# An antibody interface on a Bacteroidota nuclear pore complex subunit

An asparagine closes the chain of the target, a Bacteroidota protein annotated as a nuclear pore complex subunit, and the antibody's light chain surrounds it with hydrogen bonds. From there the site runs back along a strand and onto neighbouring strands, loops and a helix.

The target sequence, possibly a single domain, is: MEGLELNALKISGNSYRPEVDFNPQTGDLIISGRSILENSPKFYDPIMDWFKAYAHRPAEKTRFHIKLDYFNTSSSKSLLNIIEILDEMHQSGKHIEILWYYSDEDMEELGEDYSHMIDIPFSFLKLN

The starting antibody Fv is: VH: QVQLVQSGAEVKKPGSSVKVSCKASGGTFSKYAISWVRQAPGQGLEWMGGILPIKGATNYAQKFQGRVTITADESTSTAYMELSSLRSEDTAVYYCARGKPYNRYGPMDVWGKGTTVTVSS VL: QSVLTQPPSVSAAPGQKVTISCSGSSSNLGLLAGSWYQQLPGTAPKLLIYDNNKRPSGIPDRFSGSKSGTSATLGITGLQTGDEADYYCGTVDDSGSIVAVFGGGTKLTVL

This is the structural model for those sequences.
Amino acid sequence: MEGLELNALKISGNSYRPEVDFNPQTGDLIISGRSILENSPKFYDPIMDWFKAYAHRPAEKTRFHIKLDYFNTSSSKSLLNIIEILDEMHQSGKHIEILWYYSDEDMEELGEDYSHMIDIPFSFLKLN
Amino acid sequence: QVQLVQSGAEVKKPGSSVKVSCKASGGTFSKYAISWVRQAPGQGLEWMGGILPIKGATNYAQKFQGRVTITADESTSTAYMELSSLRSEDTAVYYCARGKPYNRYGPMDVWGKGTTVTVSS
Amino acid sequence: QSVLTQPPSVSAAPGQKVTISCSGSSSNLGLLAGSWYQQLPGTAPKLLIYDNNKRPSGIPDRFSGSKSGTSATLGITGLQTGDEADYYCGTVDDSGSIVAVFGGGTKLTVL
Repeated sequence: MEGLELNALKISGNSYRPEVDFNPQTGDLIISGRSILENSPKFYDPIMDWFKAYAHRPAEKTRFHIKLDYFNTSSSKSLLNIIEILDEMHQSGKHIEILWYYSDEDMEELGEDYSHMIDIPFSFLKLN
Repeated sequence: QVQLVQSGAEVKKPGSSVKVSCKASGGTFSKYAISWVRQAPGQGLEWMGGILPIKGATNYAQKFQGRVTITADESTSTAYMELSSLRSEDTAVYYCARGKPYNRYGPMDVWGKGTTVTVSS
Repeated sequence: QSVLTQPPSVSAAPGQKVTISCSGSSSNLGLLAGSWYQQLPGTAPKLLIYDNNKRPSGIPDRFSGSKSGTSATLGITGLQTGDEADYYCGTVDDSGSIVAVFGGGTKLTVL
């Protein structure tokens, strides 16, 4: 990437795919809604590419906000791949926070499973 | 049933430091965030910061940033809060508290009895 | 000033109902669950309500919590003289660094 800045990534969500709102200048990276995708790589591969570019020149503080109501198995693997990029950044000394928002115990437990796999401390935040 | 046992009352001069301990008994320690909350005489509760020992993760309220240090010793199941550059306004009861595992900021259902710190000139 | 605003005091007679309000913002009670604590004189705070409306084991059902918009409410029915205490709301604020926050407290007097 030869440009000076990475563009924001914005994707509108619907009943089966999440909304994405990534601001590379502030480091506020938000994914929300539901991820019930049969072809998960078609949706997530461009997002992975965005994260790989972001990792070269991240914001001073990165806050990845995960506000997912539900996600299927293929989405779970894609989310783990994203989180692993962030964990590599964290291990290299970058300031990374993961904010896991949840409404029920099943989603809380899924977030705990991810937290156990990596070094980044999660903040677990109970929604209304 | 877990209990949080705090160190005894302290009388300090302005400009000094105080270190309060909070020992957890009757359960696992490292997975539970320990928060520190103070209460000046006649005043409300004020969250100071906390630590999640298994991750080594700390966070502090802005008001105390630079003056407070929170640590944990897993081998003794003890958290510590050290407040430096004490002023008379730091006279308060200092509580430690915890909630569910891994939840750094969630509701606190176990509280220590408090440690009175008096700063007088 | 507290991030969460509570009335300084409320009062009611034994057997009556009282409510205690807690006003927050979109970065805390508008997004995240609230809690309530009771502090009897000379004692540490005690958790009464978590996740807006749930009671820990041992808390009688005459204590209730609710949430609307950016505000939370503690309800106490069948007031007893032993309910005379300070009451604090609490939540998480995510407007900057994530922090826990408490309201300023409400003194309940049972007359």

Every structure and every effect on binding described here is computed rather than measured. Residues are numbered sequentially along each chain, and those of the antibody are marked heavy or light.

In the starting model, light CDR-L1 lies along target K126 to N128, while light L32 and light I98 rest on target L125. The heavy chain reaches target E108, S115, H116, P121 and F124, among others. Each design is made from, and compared with, the baseline, meaning the best design so far.

## The light-chain loops and the terminal strand

Carrying light V92->K, the modelled complex appears far less stable than the starting one. The valine, in CDR-L3, only grazes target L125, and with lysine no reliable binding arrangement emerges. A long, charged side chain is probably hard to accommodate beside this leucine, although there is no dependable structure to confirm it.

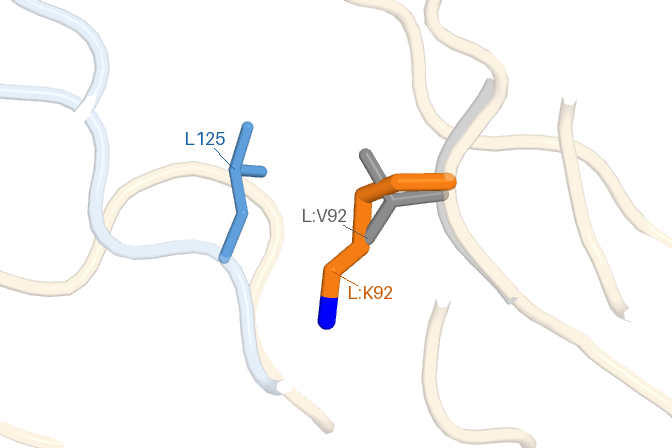
Light V92->K beside target L125, with the old side chain in gray, the new one in orange and the target's residues in blue. Here and below, any dashes link polar atoms that lie close in one sampled model; the description keeps to bonds found in a majority of the models.

With heavy K100->R/light L31->Y/light I98->V in place, the antibody is predicted to bind worse. Heavy R100 trades the lysine's salt bridge with target E108 for a hydrogen bond to target Y102. Light Y31 adds packing on target Y101, and light V98 retains target L99 and L125. Elsewhere, light D51 loses its salt bridge with target K126, and light L29 and light N52 lose hydrogen bonds to target N128. These polar losses may outweigh the added packing, but no single substitution can be blamed.

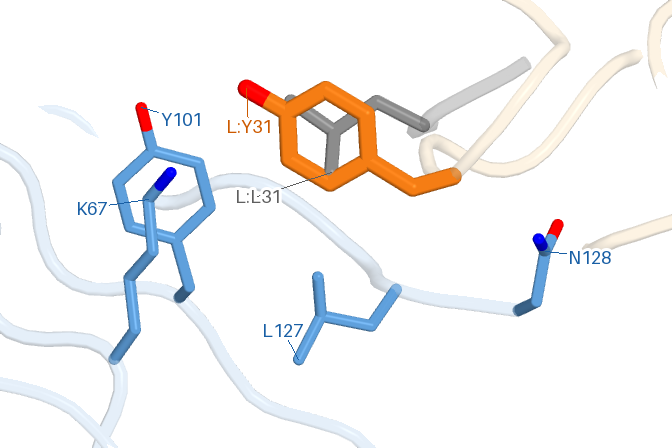
Light L31->Y with target K67, Y101, L127 and N128.

## CDR-H3 between helix and strand

The substitution heavy Y102->N is predicted to be neutral for binding, so the baseline stands. The tyrosine's hydrogen bond and packing with target H116 disappear, while asparagine still lies against target F124. Heavy N103 gains a hydrogen bond to the backbone of that phenylalanine, which may compensate.

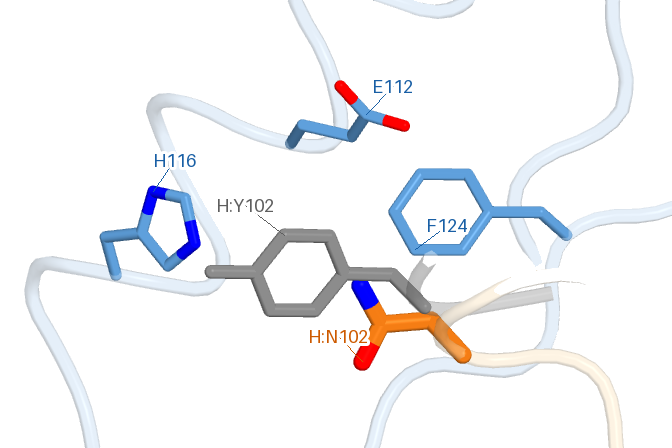
Heavy Y102->N with target E112, H116 and F124.

Carrying heavy Y105->V, the modelled complex appears more stable, and this design becomes the baseline. Tyrosine packs against target S123, whereas valine only brushes target S123 and F124. Heavy N103 now packs against target F124 and bonds to its backbone, and heavy K55 reaches the backbone of target I120, although heavy Y102 loses its bond to target H116 and its packing on target F124. The smaller residue perhaps lets the loop settle against the strand.

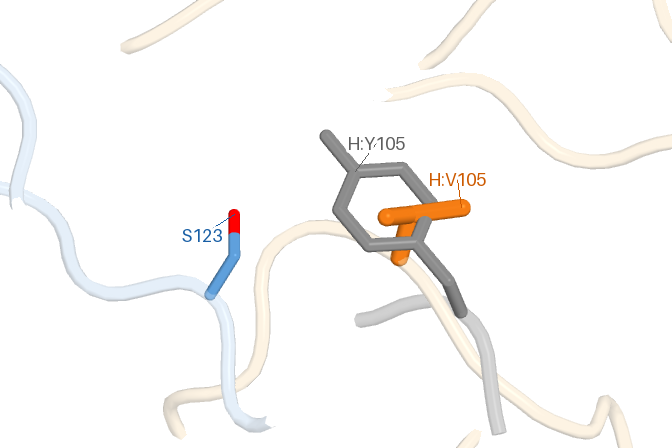
Heavy Y105->V beside target S123.

## Along the strand from target P121 to N128

With light A33->W in place, the antibody is expected to bind far worse. Like alanine, tryptophan at this CDR-L1 position packs against target K126 and pairs with its backbone. The losses lie elsewhere: light V92 no longer packs against target L125, nor light K67 against target N128, and heavy K55 loses its bond to target I120. This suggests that the bulky ring shifts how the antibody sits.

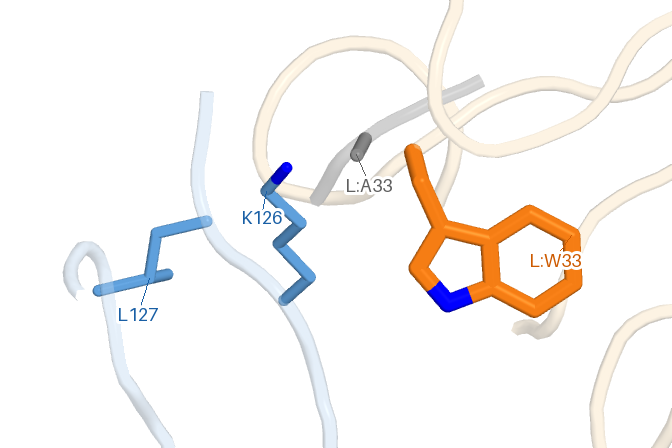
Light A33->W with target K126 and L127.

Heavy R104->Q is computed to be neutral for binding and is not retained. Glutamine gives up the arginine's salt bridge with target E97 and its packing on target F122, but keeps the backbone bond to F122 and the contact with target P121. Heavy K55 gains a hydrogen bond to target S115. The positive charge at this CDR-H3 position therefore seems dispensable.

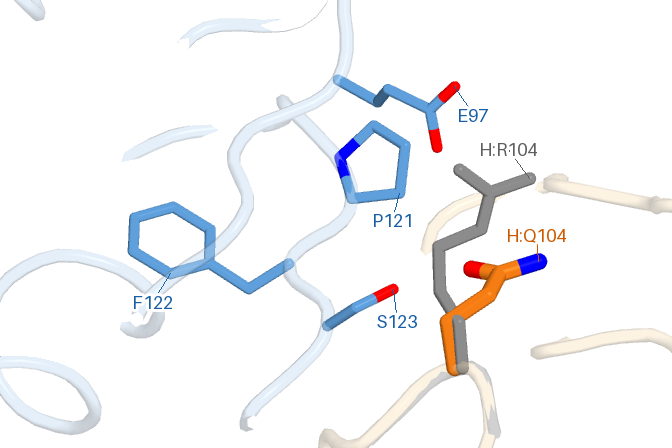
Heavy R104->Q with target E97, P121, F122 and S123.

Carrying light L32->M, the predicted complex appears much less stable than the baseline. Leucine sits against target Y101 and L125, and the methionine variant cannot be placed on the target with confidence. Since both residues are hydrophobic, the branched shape of leucine may be what this surface requires.

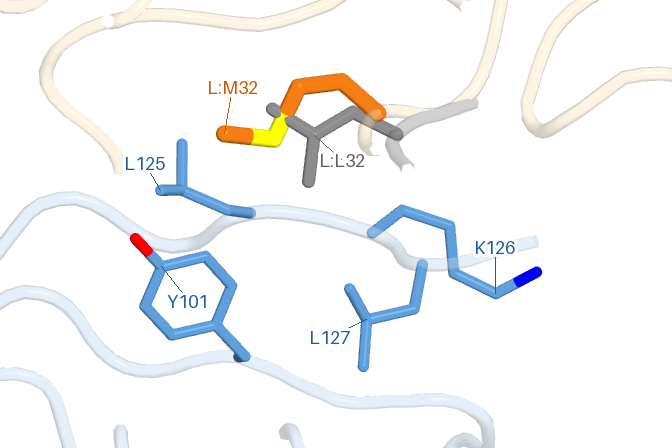
Light L32->M with target Y101, L125, K126 and L127.

With light D94->V in place, the antibody is predicted to bind better, and the substitution joins heavy Y105->V in the baseline. The CDR-L3 aspartate hydrogen-bonds to target Y101, whereas valine makes only glancing contact with target L125. Heavy Y102 recovers its bond to target H116 and its packing on target F124, while heavy N103 lets go of F124 and heavy R104 loses its salt bridge. Removing a charge from the edge of a hydrophobic patch is plausibly worth more than the hydrogen bond it made.

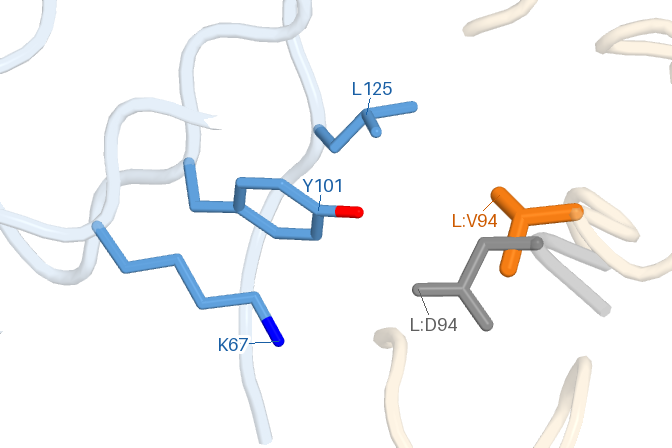
Light D94->V with target K67, Y101 and L125.

Heavy R104->G is predicted to destabilize binding. In this baseline the arginine leans on target P121, and glycine makes no lasting contact. Heavy Y102 also stops packing against target H116, and packing gained elsewhere does not make up the difference. Because glutamine is tolerated here, the cost probably comes from losing the side chain altogether or from a more flexible loop.

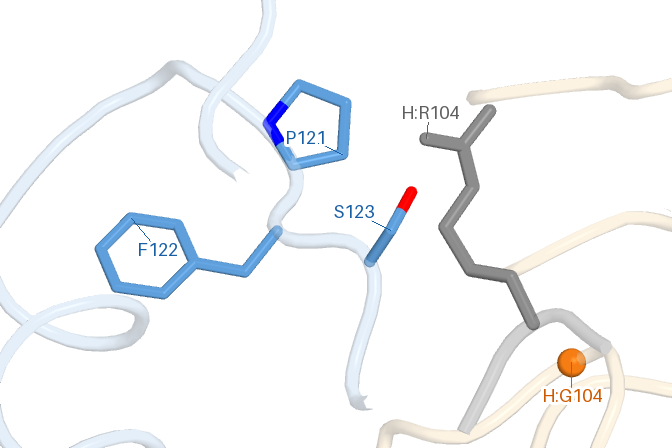
Heavy R104->G with target P121, F122 and S123.

## CDR-L3 near target K61, R63 and L99

Carrying heavy A57->S/heavy P107->V/light S97->D, the modelled complex appears about as stable as the baseline, which is kept. Heavy S57 lies on target P121 as alanine does, and heavy position 107 makes no steady contact with either residue. Light S97 scarcely reaches target R63, while aspartate forms salt bridges with target K61 and R63. In CDR-H3, heavy N103 and heavy R104 regain contacts as heavy Y102 sheds some. The new bridges may be worth little in water, or the accompanying substitutions may offset them.

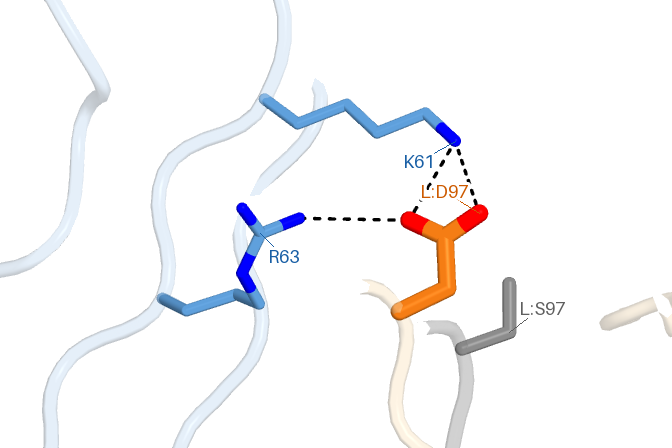
Light S97->D with target K61 and R63.

With heavy A33->G/light S97->D/light I98->V in place, the antibody is expected to bind better, and all three substitutions enter the baseline. Light D97 again pairs with target K61 and R63, despite the nearby negative charge of target E97. Light V98 keeps the isoleucine's contact with target L99 and adds target S123. Heavy position 33, in CDR-H1, has no steady contact before or after.

Heavy N103 and heavy R104 gain bonds to the backbone of target F124 and F122, respectively, and light V94 settles onto target L125, while heavy K55 and heavy R104 stop packing on target P121. The credit belongs to the combination, since each light-chain substitution has also appeared in a design that brings no gain.

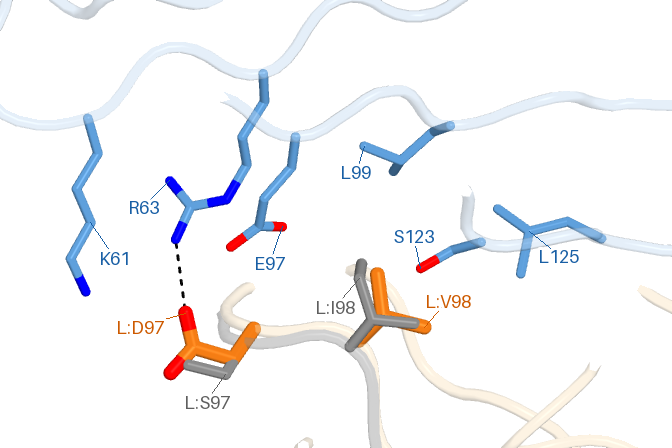
Light I98->V and light S97->D with target K61, R63, E97, L99, S123 and L125.

## The loops around target F124 and L125

Heavy Y102->S is predicted to be neutral for binding and is not carried forward. The tyrosine now packs against target E112 and F124, and serine keeps only the latter contact. Together with the asparagine result, this suggests that the aromatic ring adds little.

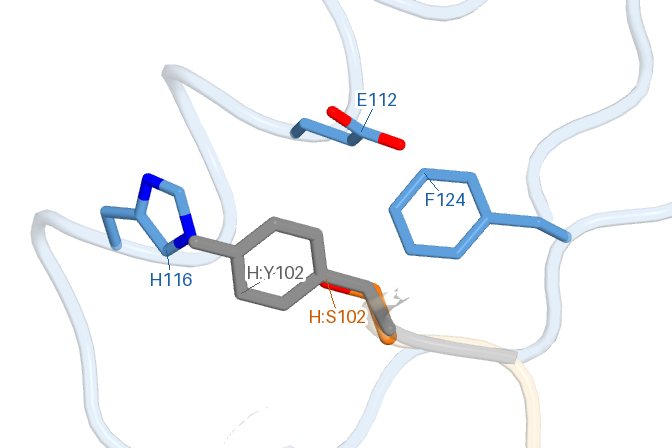
Heavy Y102->S with target E112, H116 and F124.

Carrying heavy R104->G/light L31->E/light V94->D, the computed complex appears less stable than the baseline. Glycine loses the bond to the backbone of target F122. Light E31 gains a salt bridge with target K67 and stays bonded to target N128, but gives up the leucine's packing on target L127. Light D94 exchanges contact with target L125 for a hydrogen bond to target Y101. The glycine and the aspartate are each disfavored in earlier single comparisons, so the effect of the glutamate remains unknown.

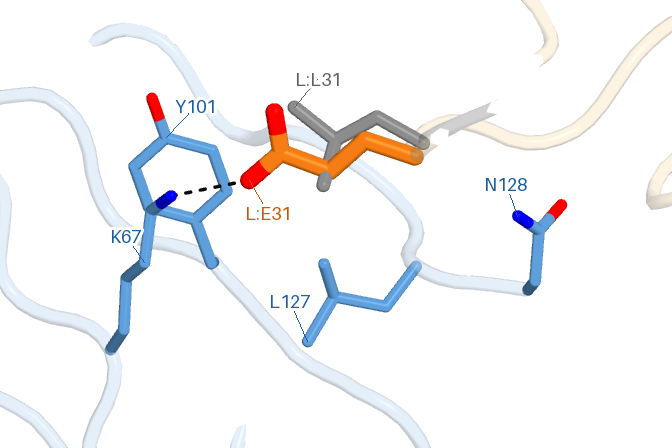
Light L31->E with target K67, Y101, L127 and N128.

With light V98->W in place, the antibody is predicted to bind far worse. Valine touches target L99 and S123, whereas tryptophan spreads over target H65, L99 and L125. Meanwhile light V94 comes off target L125, and light D97 loses its salt bridge with target K61. The large ring appears to make its own contacts at the expense of its CDR-L3 neighbours.

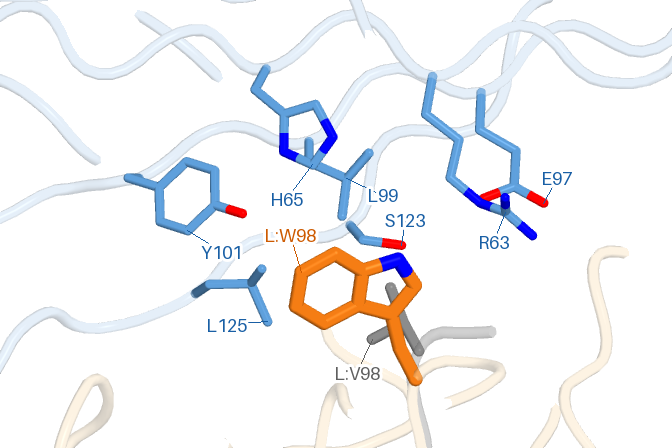
Light V98->W with target residues including R63, H65, L99, S123 and L125.

The combination heavy G56->D/heavy R104->Q/light V94->D is computed to destabilize binding. Heavy position 56, in CDR-H2, has no steady contact either way, though the adjacent heavy A57 leaves target P121. Heavy Q104 only skims target F122 and S123, without the arginine's hydrogen bond, and light D94 again swaps target L125 for Y101. The outcome fits the earlier preference for valine at light position 94, but the other substitutions may contribute.

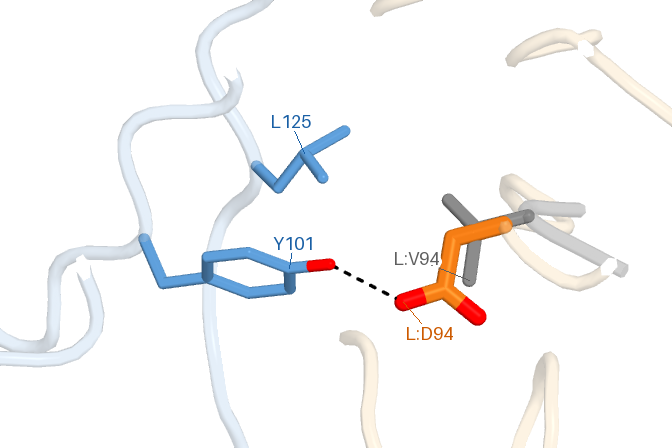
Light V94->D with target Y101 and L125.

Carrying heavy Y102->I/light V92->L/light D97->E, the modelled complex appears far less stable. Heavy I102 packs against target H116 in place of E112 and F124, and heavy R104 loses its bond to target F122. Light L92 still contacts target L125, while light E97 keeps the salt bridge with target K61 but not that with R63. These modest changes do not readily explain so large a loss. Crowding by the larger leucine is one possibility.

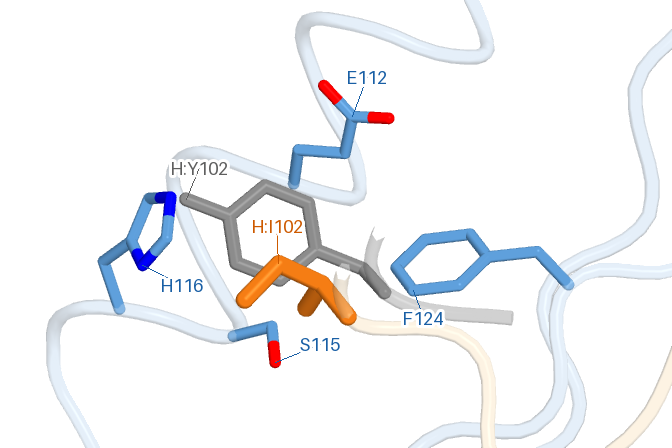
Heavy Y102->I with target E112, S115, H116 and F124.

With heavy Y102->G/heavy R104->K/light L32->Y in place, the antibody is expected to bind far worse. No trustworthy arrangement is found, so the new contacts cannot be described. In the baseline, the two heavy residues engage target E112, F124 and F122, and light L32 nestles among target Y101, L125 and L127. The resemblance to the methionine result casts suspicion on light position 32 without isolating it.

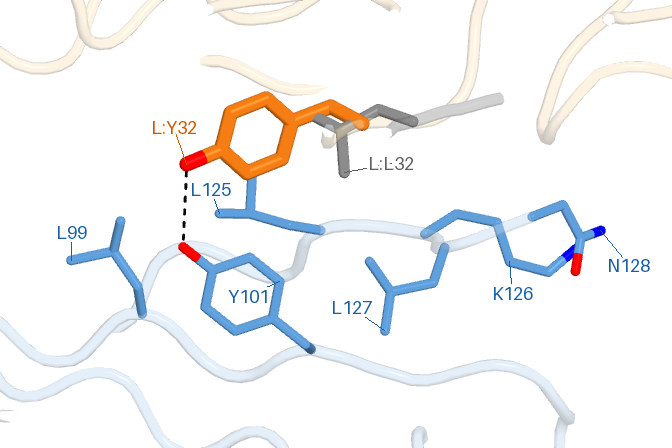
Light L32->Y with target L99, Y101 and L125 to N128.

## The whole interface

The best design carries heavy A33->G/heavy Y105->V/light D94->V/light S97->D/light I98->V. It is predicted to bind far better than the starting antibody, and its interface is modelled with confidence.

Its sequence is: VH: QVQLVQSGAEVKKPGSSVKVSCKASGGTFSKYGISWVRQAPGQGLEWMGGILPIKGATNYAQKFQGRVTITADESTSTAYMELSSLRSEDTAVYYCARGKPYNRVGPMDVWGKGTTVTVSS VL: QSVLTQPPSVSAAPGQKVTISCSGSSSNLGLLAGSWYQQLPGTAPKLLIYDNNKRPSGIPDRFSGSKSGTSATLGITGLQTGDEADYYCGTVDVSGDVVAVFGGGTKLTVL

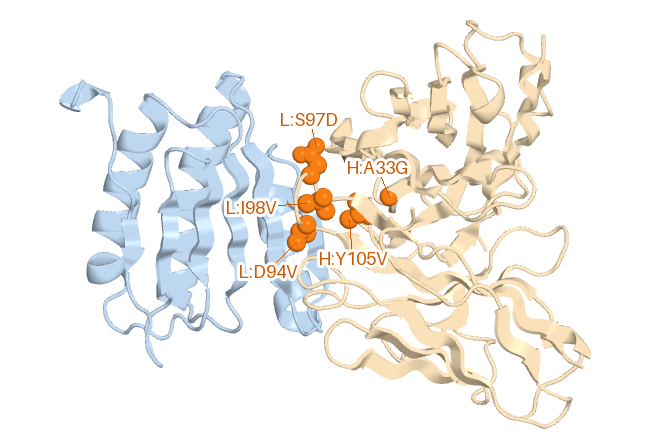
The whole final complex, with the target in pale blue, the antibody in pale orange and the side chains that differ from the start as orange spheres.

The predictions favor compact, branched hydrophobic side chains on the patch formed by target L99, Y101, L125 and L127: leucine at light position 32 and valine at light positions 92, 94 and 98. Beside this patch, the CDR-L1 backbone bonds to target K126 and N128. The best model also pairs light D51 with target K126, heavy K100 with target E108, and light D97 with target K61 and R63, although none of these salt bridges is tested alone.

On the heavy chain, the favored model has heavy K55, N103 and R104 bonding to the target's backbone. Valine is preferred to tyrosine at heavy position 105, arginine or glutamine to glycine at heavy position 104, and heavy position 102 tolerates small polar residues.

The predictions argue against lysine at light position 92, aspartate at light position 94, tryptophan at light positions 33 and 98, and even the conservative replacement of light L32 by methionine. Around target L125, they favor a close nonpolar fit over added bulk or charge.